# Designing a minibinder against SufU

The target was the Fe-S cluster assembly sulfur transfer protein SufU from Roseivirga.

Target sequence: MNKALQSLYKEVILSRAKVPRYECKAPDLVPTVEAYNPLCGDKFYLYVSIEDGVFKELKFSGFGCSISKASTDVMCDALSHKTIQEGLLIIDTFLELIDDKSSVSPEQLTDSKELLAFAAARDFPERKTCANLGWEALRLHLQSL

Starting binder sequence: RRRFRAEDAGFKSERAAKRYARFLYDIFGDLAEAIARSEFGREDTPEADDRFAWIRDFIREYRAQQ

Predicted structure:
């Protein structure tokens, strides 16, 4: 594994799990999307506001590990103020970043350091759900619209 | 007494779990057990405690070899 990638992964996980920008603790909001991993019990609720095909606000709450919390916070940040079509492309990019079967170098997929960090998950496909839980749930929701 | 199996923690094998424990320690050092607790032992149940203890012991074993 690339040492620079390992260092970036540590930095992104620790900073975003410690000080998430998009986590909310208001239980009276009605979630748009539920993301649940039955294997470990991780559950996130996504609060998604879309106006005129644009993500106006994304928030999350719930119960998850440091890795899945950091990943979901990065997702909300990356998709904020994007169109649905741009958002689906960003989601597809992230899912390929963490895919150990991809032949495309992570650096060719994105210039975003926060997204790139999660390519470290390619080494551990059994733990991919920690990284992609919110991303997969949001993708399914957007495709159902 | 039932042995804790790798599948109970979401791994295909004990070898995969040991490889992940090494990854956590190599990246997070002294914080590796806290990261593992957040991933495997977050729930306040005996099952979560056992799951965390299982992966924690692999982290400690690898650390002792360094």
């Amino acid at each position: 594994m690339n040492k620079a990638l390992q260092s970036l992964y540590k930095e992104v996980i620790l900073s975003r799990a410690k000080v998430p920008r998009y986590e909310c603790k208001a239980p009276d909001l009605v979630p748009t999307v539920e993301a649940y991993n039955p294997l470990c019990g991780d559950k996130f609720y996504l609060y998604v506001s879309i106006e005129d095909g644009v993500f106006k606000e994304l928030k999350f709450s719930g119960f998850g590990c440091s890795i899945s919390k950091a990943s979901t916070d990065v997702m909300c940040d990356a998709l904020s103020h994007k169109t649905i079509q741009e958002g689906l492309l960003i989601i597809d990019t992230f899912l390929e970043l963490i895919d150990d079967k991809s032949s495309v170098s992570p650096e060719q997929l994105t210039d975003s350091k926060e997204l790139l960090a999660f390519a470290a998950a390619r080494d551990f496909p059994e733990r991919k759900t920690c990284a992609n839980l919110g991303w997969e749930a949001l993708r399914l929701h957007l495709q159902s619209l | 007494r039932r042995r804790f199996r790798a599948e109970d923690a979401g791994f295909k094998s004990e070898r995969a779990a040991k490889r992940y424990a090494r990854f956590l320690y190599d990246i997070f050092g002294d914080l590796a057990e806290a990261i593992a607790r957040s991933e495997f032992g977050r729930e306040d149940t005996p099952e979560a405690d056992d799951r965390f203890a299982w992966i924690r012991d692999f982290i400690r074993e690898y650390r002792a070899q360094q």

All structures and binding effects described here were computed rather than measured.

## Round 1

The combination Ile27→Val + Ser38→Asp was predicted to strengthen the interaction with the target, and it replaced the starting design as the incumbent. In the binder's first helix, valine touched the target's Gln6, Tyr9 and Lys10, as isoleucine had, with one less carbon. In the second helix, aspartate kept serine's hydrogen bonds to the target's Ser66, including its backbone, and added packing there. A carboxylate is a good acceptor for a backbone amide, which may have helped, but neither change was tested alone.

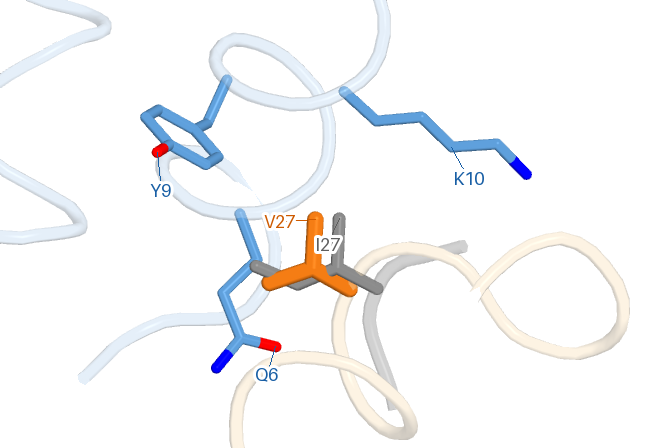
Ile27→Val beside the target's Gln6, Tyr9 and Lys10, with the old side chain in gray, the new one in orange and target residues in blue. The close-ups each come from a single predicted structure, whose polar contacts are dashed; the discussion ignores those that don't recur across predictions.

## Round 2

With Phe23→Trp + Arg42→Asn, the modelled complex seemed far more loosely bound than the incumbent. Tryptophan, in the first helix, kept most of phenylalanine's hydrophobic partners, trading the target's Ala121 for Met1. In the loop after the second helix, Arg42 had formed a salt bridge with the target's Asp42 and lain along Phe63, Gly64 and Cys65. The shorter, neutral asparagine retained only a hydrogen bond to Asp42 and contact with Phe63, a plausible source of the loss.

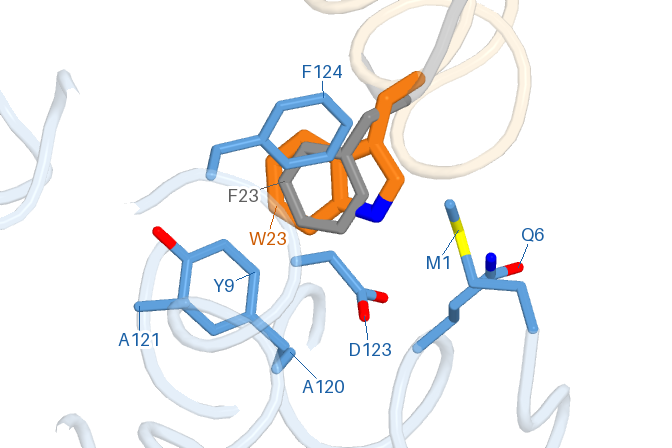
Phe23→Trp among the target's Met1, Tyr9, Ala120, Ala121 and Phe124.

## Round 3

Following Gly10→Tyr + Asp38→Ser, the target was expected to be bound less well than by the incumbent. Tyrosine, replacing a loop glycine that hardly reached the target, hydrogen-bonded to the backbone of the target's Leu39 and touched Cys40 and Arg127. However, the binder's neighbouring Ala9 lost its backbone hydrogen bond to Arg127, and restoring serine gave up packing against the target's Ser66. Either might have outweighed the new contacts.

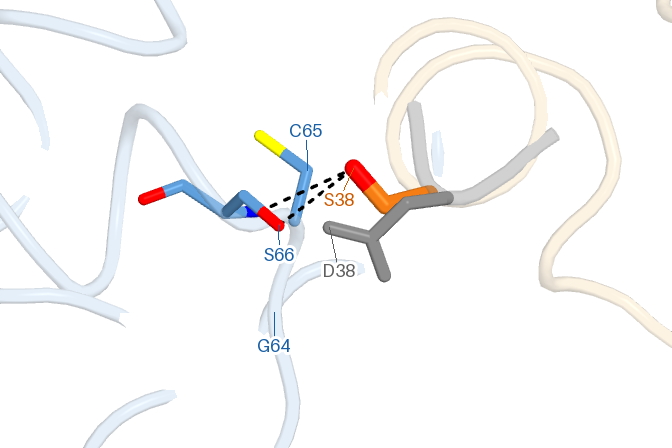
Asp38→Ser next to the target's Gly64, Cys65 and Ser66.

## Round 4

Under Asp26→Gly, the predicted interface became weaker. Both residues only grazed the target's Gln6, so direct contacts offered little explanation. Position 26 lay within the binder's first helix, and glycine's flexibility may have destabilised the segment that presented Phe23, Val27 and Phe28 to the target.

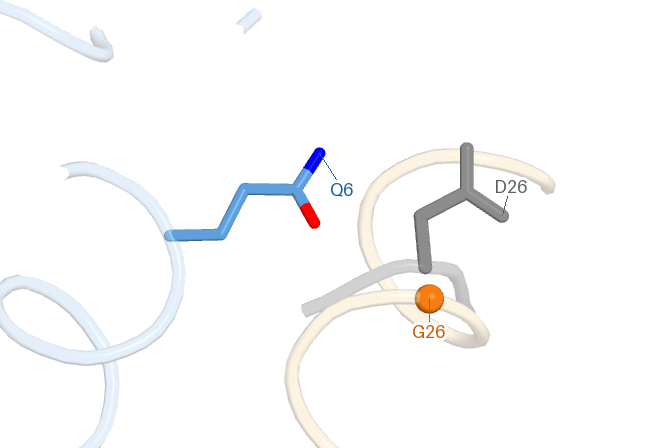
Asp26→Gly near the target's Gln6.

## Round 5

The computed verdict on Phe11→Tyr + Lys12→Leu was strongly detrimental. In the loop before the binder's first helix, Phe11 had rested against the target's Glu126 and Arg127. Tyrosine made no lasting contact, and leucine took over those partners from a position where lysine had scarcely touched Glu126. The binder's Ala9 also lost its hydrogen bond to Arg127, suggesting that the loop had settled into a less useful arrangement.

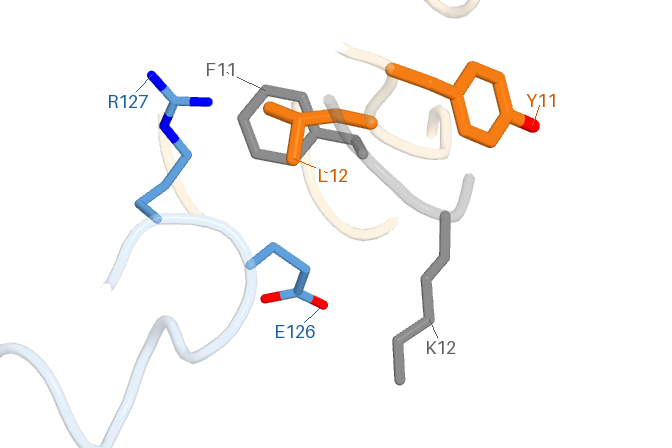
Phe11→Tyr + Lys12→Leu by the target's Glu126 and Arg127, with the old binder laid onto the new pose.

## Round 6

The change Phe28→Leu was predicted to weaken the interaction greatly. From the binder's first helix, the phenyl ring had spanned the target's Tyr9, Lys10, Ile13 and Leu14, whereas leucine reached only Lys10. Since both side chains are hydrophobic, this single change suggested that the patch needed the size and flat shape of the ring as well.

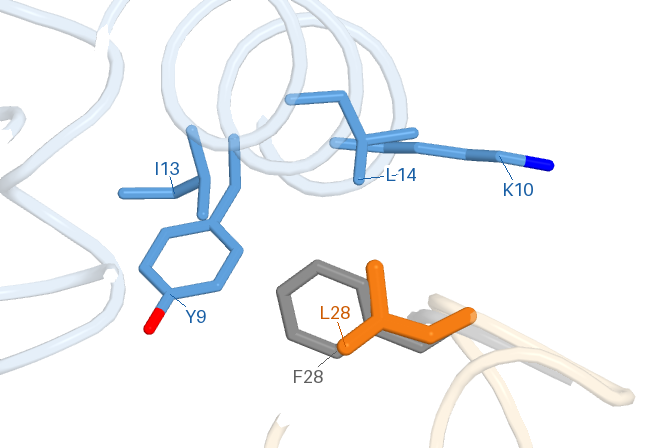
Phe28→Leu facing the target's Tyr9, Lys10, Ile13 and Leu14.

## Round 7

With Arg19→Ile + Asp26→Thr, the modelled complex seemed more loosely bound. The binder's Arg19 had hydrogen-bonded to the backbone of the target's Asp123 and leaned on Phe124. Isoleucine, shorter and without a side-chain donor, merely brushed Phe124, while threonine stayed as marginal to the target's Gln6 as aspartate had been. Both newcomers branch at the beta carbon, which may also have disfavoured the first helix.

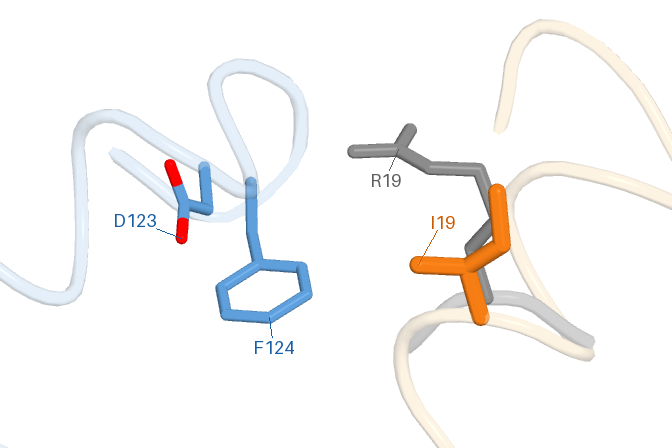
Arg19→Ile beside the target's Asp123 and Phe124.

## Round 8

Following Gly10→Glu + Arg51→Ile, binding was expected to be worse than the incumbent's. Glutamate gained a salt bridge with the target's Arg127 and contact with Leu39, while isoleucine, in the binder's third helix, lost arginine's faint touch on Leu39. These contacts did not explain the decline. The loop may have needed glycine's backbone freedom, although here, as in round 3, a second change obscured the cause.

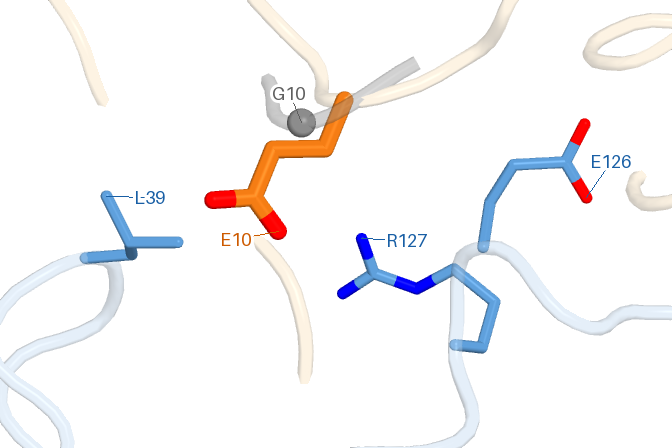
Gly10→Glu near the target's Leu39, Glu126 and Arg127.

## Round 9

Under Asp38→Pro, the predicted interface became weaker, and the binder shifted on the target. Proline could not reproduce aspartate's hydrogen bonds to the target's Ser66 and touched Phe63 instead. The binder's Ile35 moved in against Ser66 and Ile67, making a backbone hydrogen bond with the former, but its Glu39 lost the salt bridge to Arg127. A hydrogen-bonding side chain at position 38, whether serine or aspartate, appeared to help hold the second helix in place.

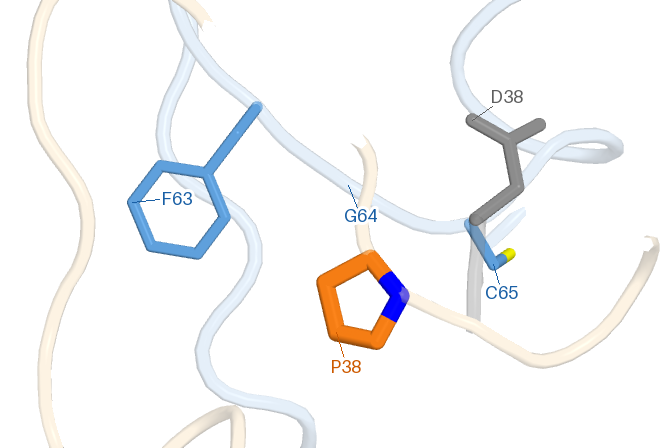
Asp38→Pro by the target's Phe63, Gly64 and Cys65, with the old binder laid onto the new pose.

## Round 10

The computed verdict on Phe28→Arg + Glu43→Ala was severely detrimental. The variant could not be placed on the target with confidence, so its contacts could not be read. The binder's loop residue Glu43 had only skimmed the target's Gly41, whereas Phe28 had covered a largely hydrophobic patch. Given round 6, putting a charge on that patch, near the target's positive Lys10, was the likelier cause.

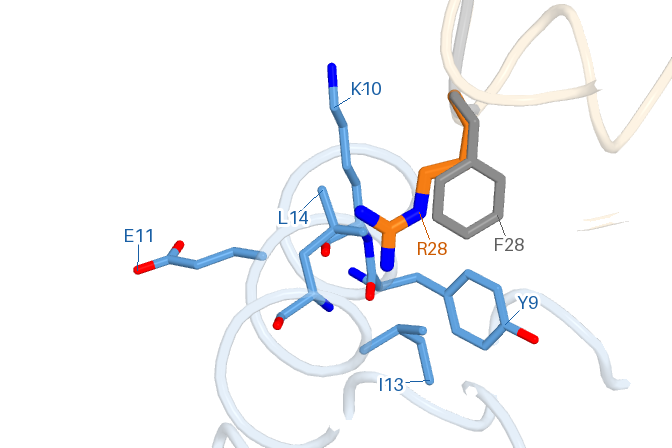
Phe28→Arg near the target's Tyr9, Lys10, Ile13 and Leu14, with the variant laid onto the earlier design's pose.

## Round 11

The pair Phe23→Trp + Val27→Ile was predicted to weaken the interaction. Tryptophan again traded the target's Ala121 for Met1, and this time it also hydrogen-bonded to Asp123. Isoleucine touched the same target residues as valine, and the binder's Phe11 lost contact with Glu126. Extra bulk at two sites one helical turn apart may have spoiled the fit despite the added bond.

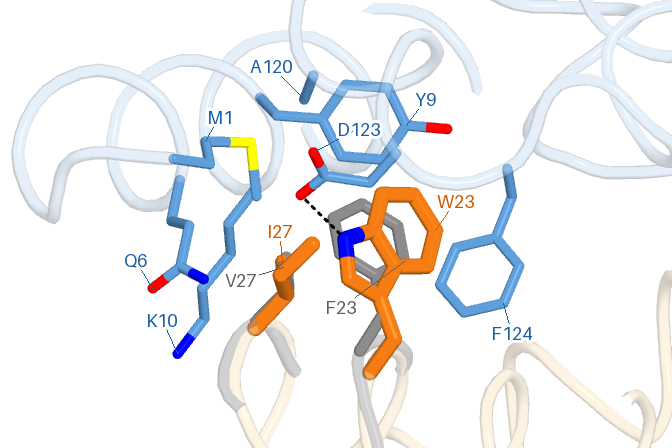
Phe23→Trp + Val27→Ile against the target's Gln6, Tyr9, Lys10, Asp123 and Phe124.

## Round 12

With Val27→Leu, the modelled complex seemed much more loosely bound. Leucine kept the target's Gln6, Tyr9 and Lys10 as partners and added a backbone hydrogen bond to Lys10. Its neighbours on the binder paid, however: Phe23 lost Ala120 and Ala121, and Phe28 lost Tyr9. Leucine carries its bulk farther from the backbone than valine or isoleucine does, and it may have wedged the aromatic rings away from the target.

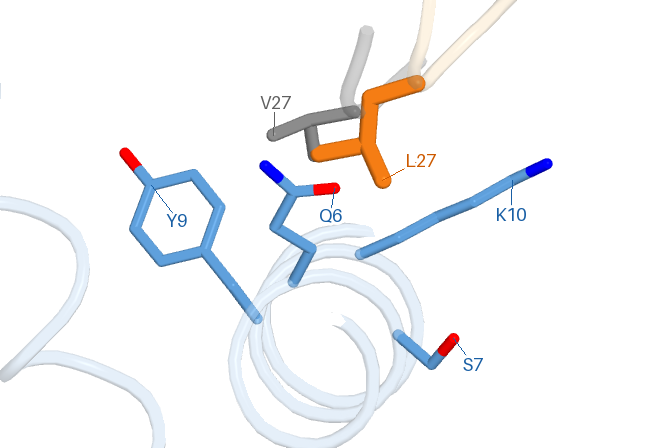
Val27→Leu beside the target's Gln6, Ser7, Tyr9 and Lys10.

## Round 13

Following Asp49→Arg, the target was expected to be bound better than by the incumbent, and this variant took its place. Neither residue, in the binder's third helix, made sustained contact with the target. The binder's Phe23 exchanged Ala121 for Met1, but that had also happened in losing variants. The contacts thus left the gain unexplained, although the charge reversal might have altered long-range electrostatics or the binder's own stability.

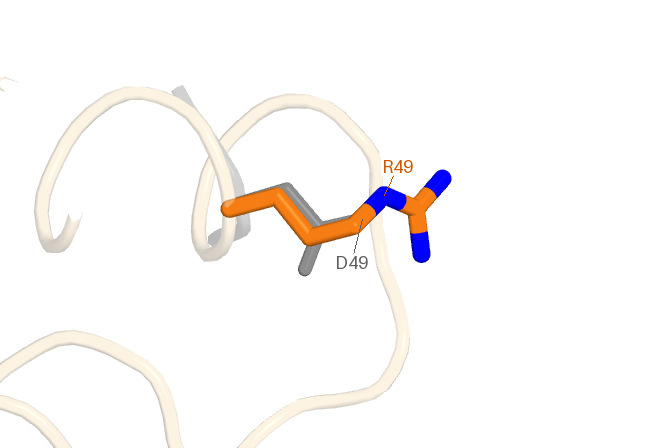
Asp49→Arg, with no target residue close enough to be drawn.

## Round 14

Under Phe23→Met, the predicted interface became weaker than that of the new incumbent. Methionine still reached the target's Met1 and Phe124 but lost Tyr9 and Ala120. A slim, flexible chain apparently could not span this site as the ring had. Since both tryptophan variants had also lost ground, albeit alongside other changes, phenylalanine looked the best fit of those tried.

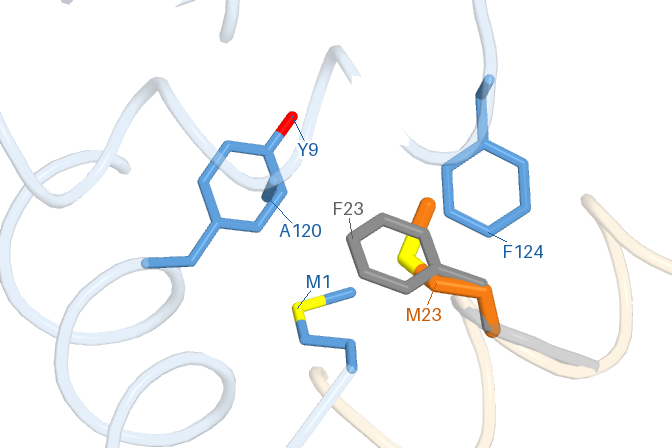
Phe23→Met among the target's Met1, Tyr9, Ala120 and Phe124.

## Round 15

The computed verdict on Phe11→Tyr + Arg42→Lys was strongly detrimental, conservative though both changes were. Tyrosine this time stayed against the target's Glu126 and Arg127, although the binder's Lys12 lost its contact with Glu126. Lysine at position 42 kept the salt bridge to the target's Asp42 but no longer touched Cys65. Arginine's broad, flat tip may have mattered beyond its charge, or the added hydroxyl may have been unwelcome. The small contact differences did not settle which.

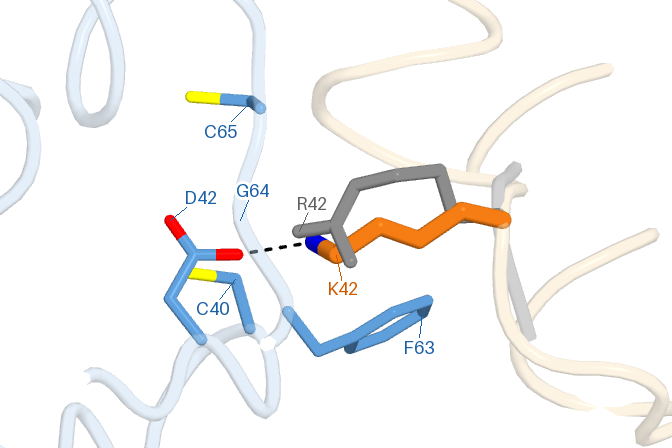
Arg42→Lys beside the target's Asp42, Phe63, Gly64 and Cys65.

## Round 16

The combination Tyr20→Phe + Glu39→Met was predicted to weaken the interaction sharply. In the binder's first helix, phenylalanine preserved tyrosine's contacts with the target's Phe124 and Arg127. In the second, methionine kept Cys65 and gained Ile67, but gave up Cys130 and the salt bridge to Arg127. The missing charge pair was the more obvious suspect, though a role for the tyrosine hydroxyl could not be excluded.

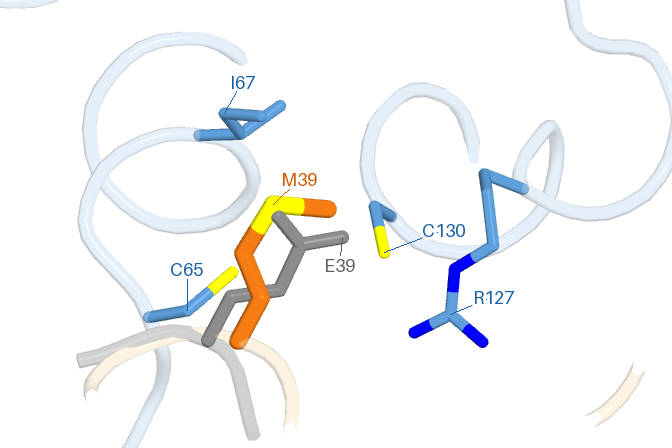
Glu39→Met among the target's Cys65, Ile67, Arg127 and Cys130.

## Round 17

With Phe11→Trp + Leu31→Arg, the modelled complex seemed far more loosely bound. Tryptophan retained the target's Glu126 and Arg127 as partners, while the binder's Lys12 again lost Glu126. In the second helix, Leu31 had sat against the target's Leu14, which arginine hardly reached. Replacing that hydrophobic contact with a charge probably hurt, and the larger ring in the loop may have contributed.

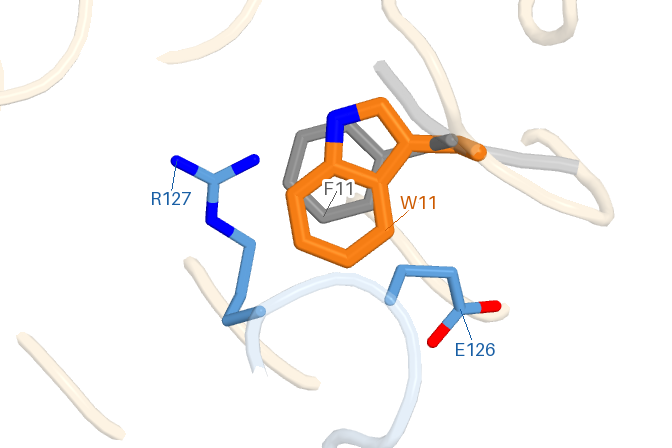
Phe11→Trp against the target's Glu126 and Arg127.

## Round 18

Following Phe40→Asp, binding was expected to be far worse than the incumbent's. In the binder's second helix, phenylalanine had lain against the target's Arg127, and aspartate formed a salt bridge with it instead. An aromatic face can stabilise an arginine and shield it from water, whereas a carboxylate is costly to desolvate. With the binder's Glu39 already pairing with Arg127, a second acid was probably a poor substitute for the ring.

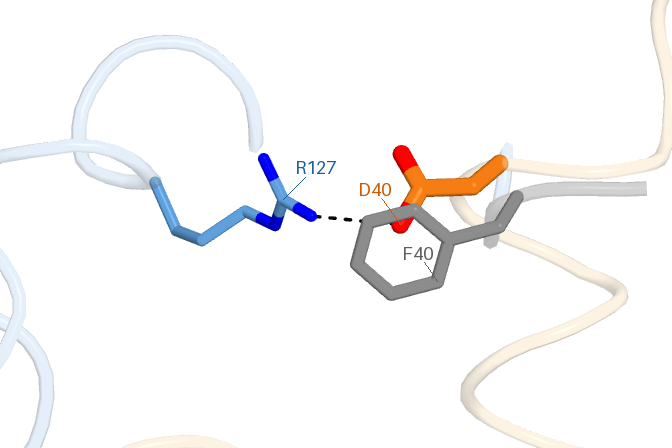
Phe40→Asp next to the target's Arg127.

## Round 19

The computed verdict on Phe11→Ala + Arg42→Met was heavily detrimental. Alanine was too small to maintain the binder loop's contacts with the target's Glu126 and Arg127. Methionine still lay along the target's Phe63 and Gly64 but lost Cys65 and, being uncharged, the salt bridge to Asp42. Both ends of this exchange removed interactions, so the cost could not be assigned to one.

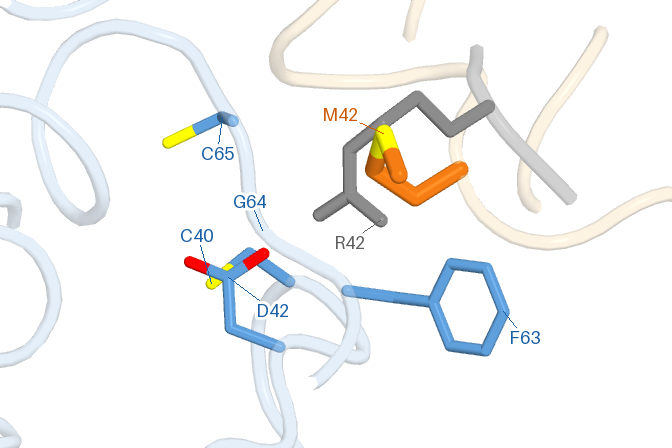
Arg42→Met beside the target's Asp42, Phe63, Gly64 and Cys65.

## The resulting design

The best design was the round 13 variant, carrying Ile27→Val + Ser38→Asp + Asp49→Arg. It was predicted to bind far better than the starting design, with a confidently modelled interface.

Final binder sequence: RRRFRAEDAGFKSERAAKRYARFLYDVFGDLAEAIARDEFGREDTPEARDRFAWIRDFIREYRAQQ

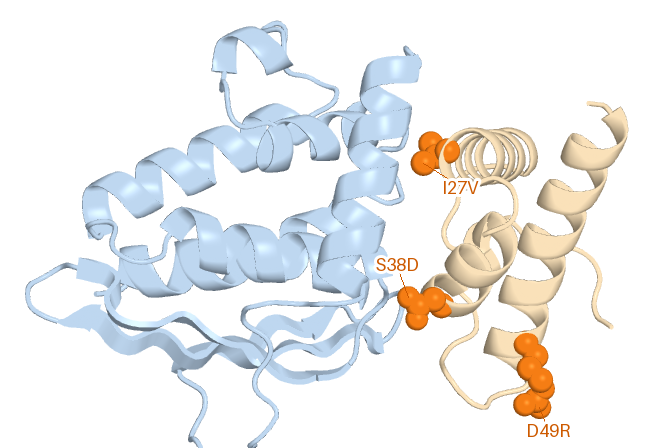
The final complex, with the target in pale blue, the binder in pale orange and the side chains that differ from the start as orange spheres.

## What the target wants from a binder

On the hydrophobic side of the site, the predictions favoured phenylalanine at binder position 28, over the target's Tyr9, Lys10, Ile13 and Leu14, and at position 23, between Tyr9, Ala120 and Phe124. They favoured a compact valine at 27 and, less certainly, leucine at 31 against the target's Leu14.

Around the target's Arg127, they favoured aromatic rings at binder positions 11, 20 and 40, with Glu39 supplying the opposite charge. The binder's Asp38 offered hydrogen bonds to the target's Ser66, and its Arg42 paired with the target's Asp42 while lying along Phe63 to Cys65. Of these preferences, only those at 38 and 40 were probed by single changes. Away from the interface, arginine was preferred to aspartate at binder position 49.

The predictions argued against replacing the binder's phenylalanines with smaller or charged residues, and against leucine at 27, glycine at 26 and proline at 38. Every variant that altered Gly10, Phe11 or Arg42 also fared worse, though always with a second change. Above all, a new hydrogen bond or salt bridge did not guarantee better predicted binding, particularly when it came at the expense of existing packing.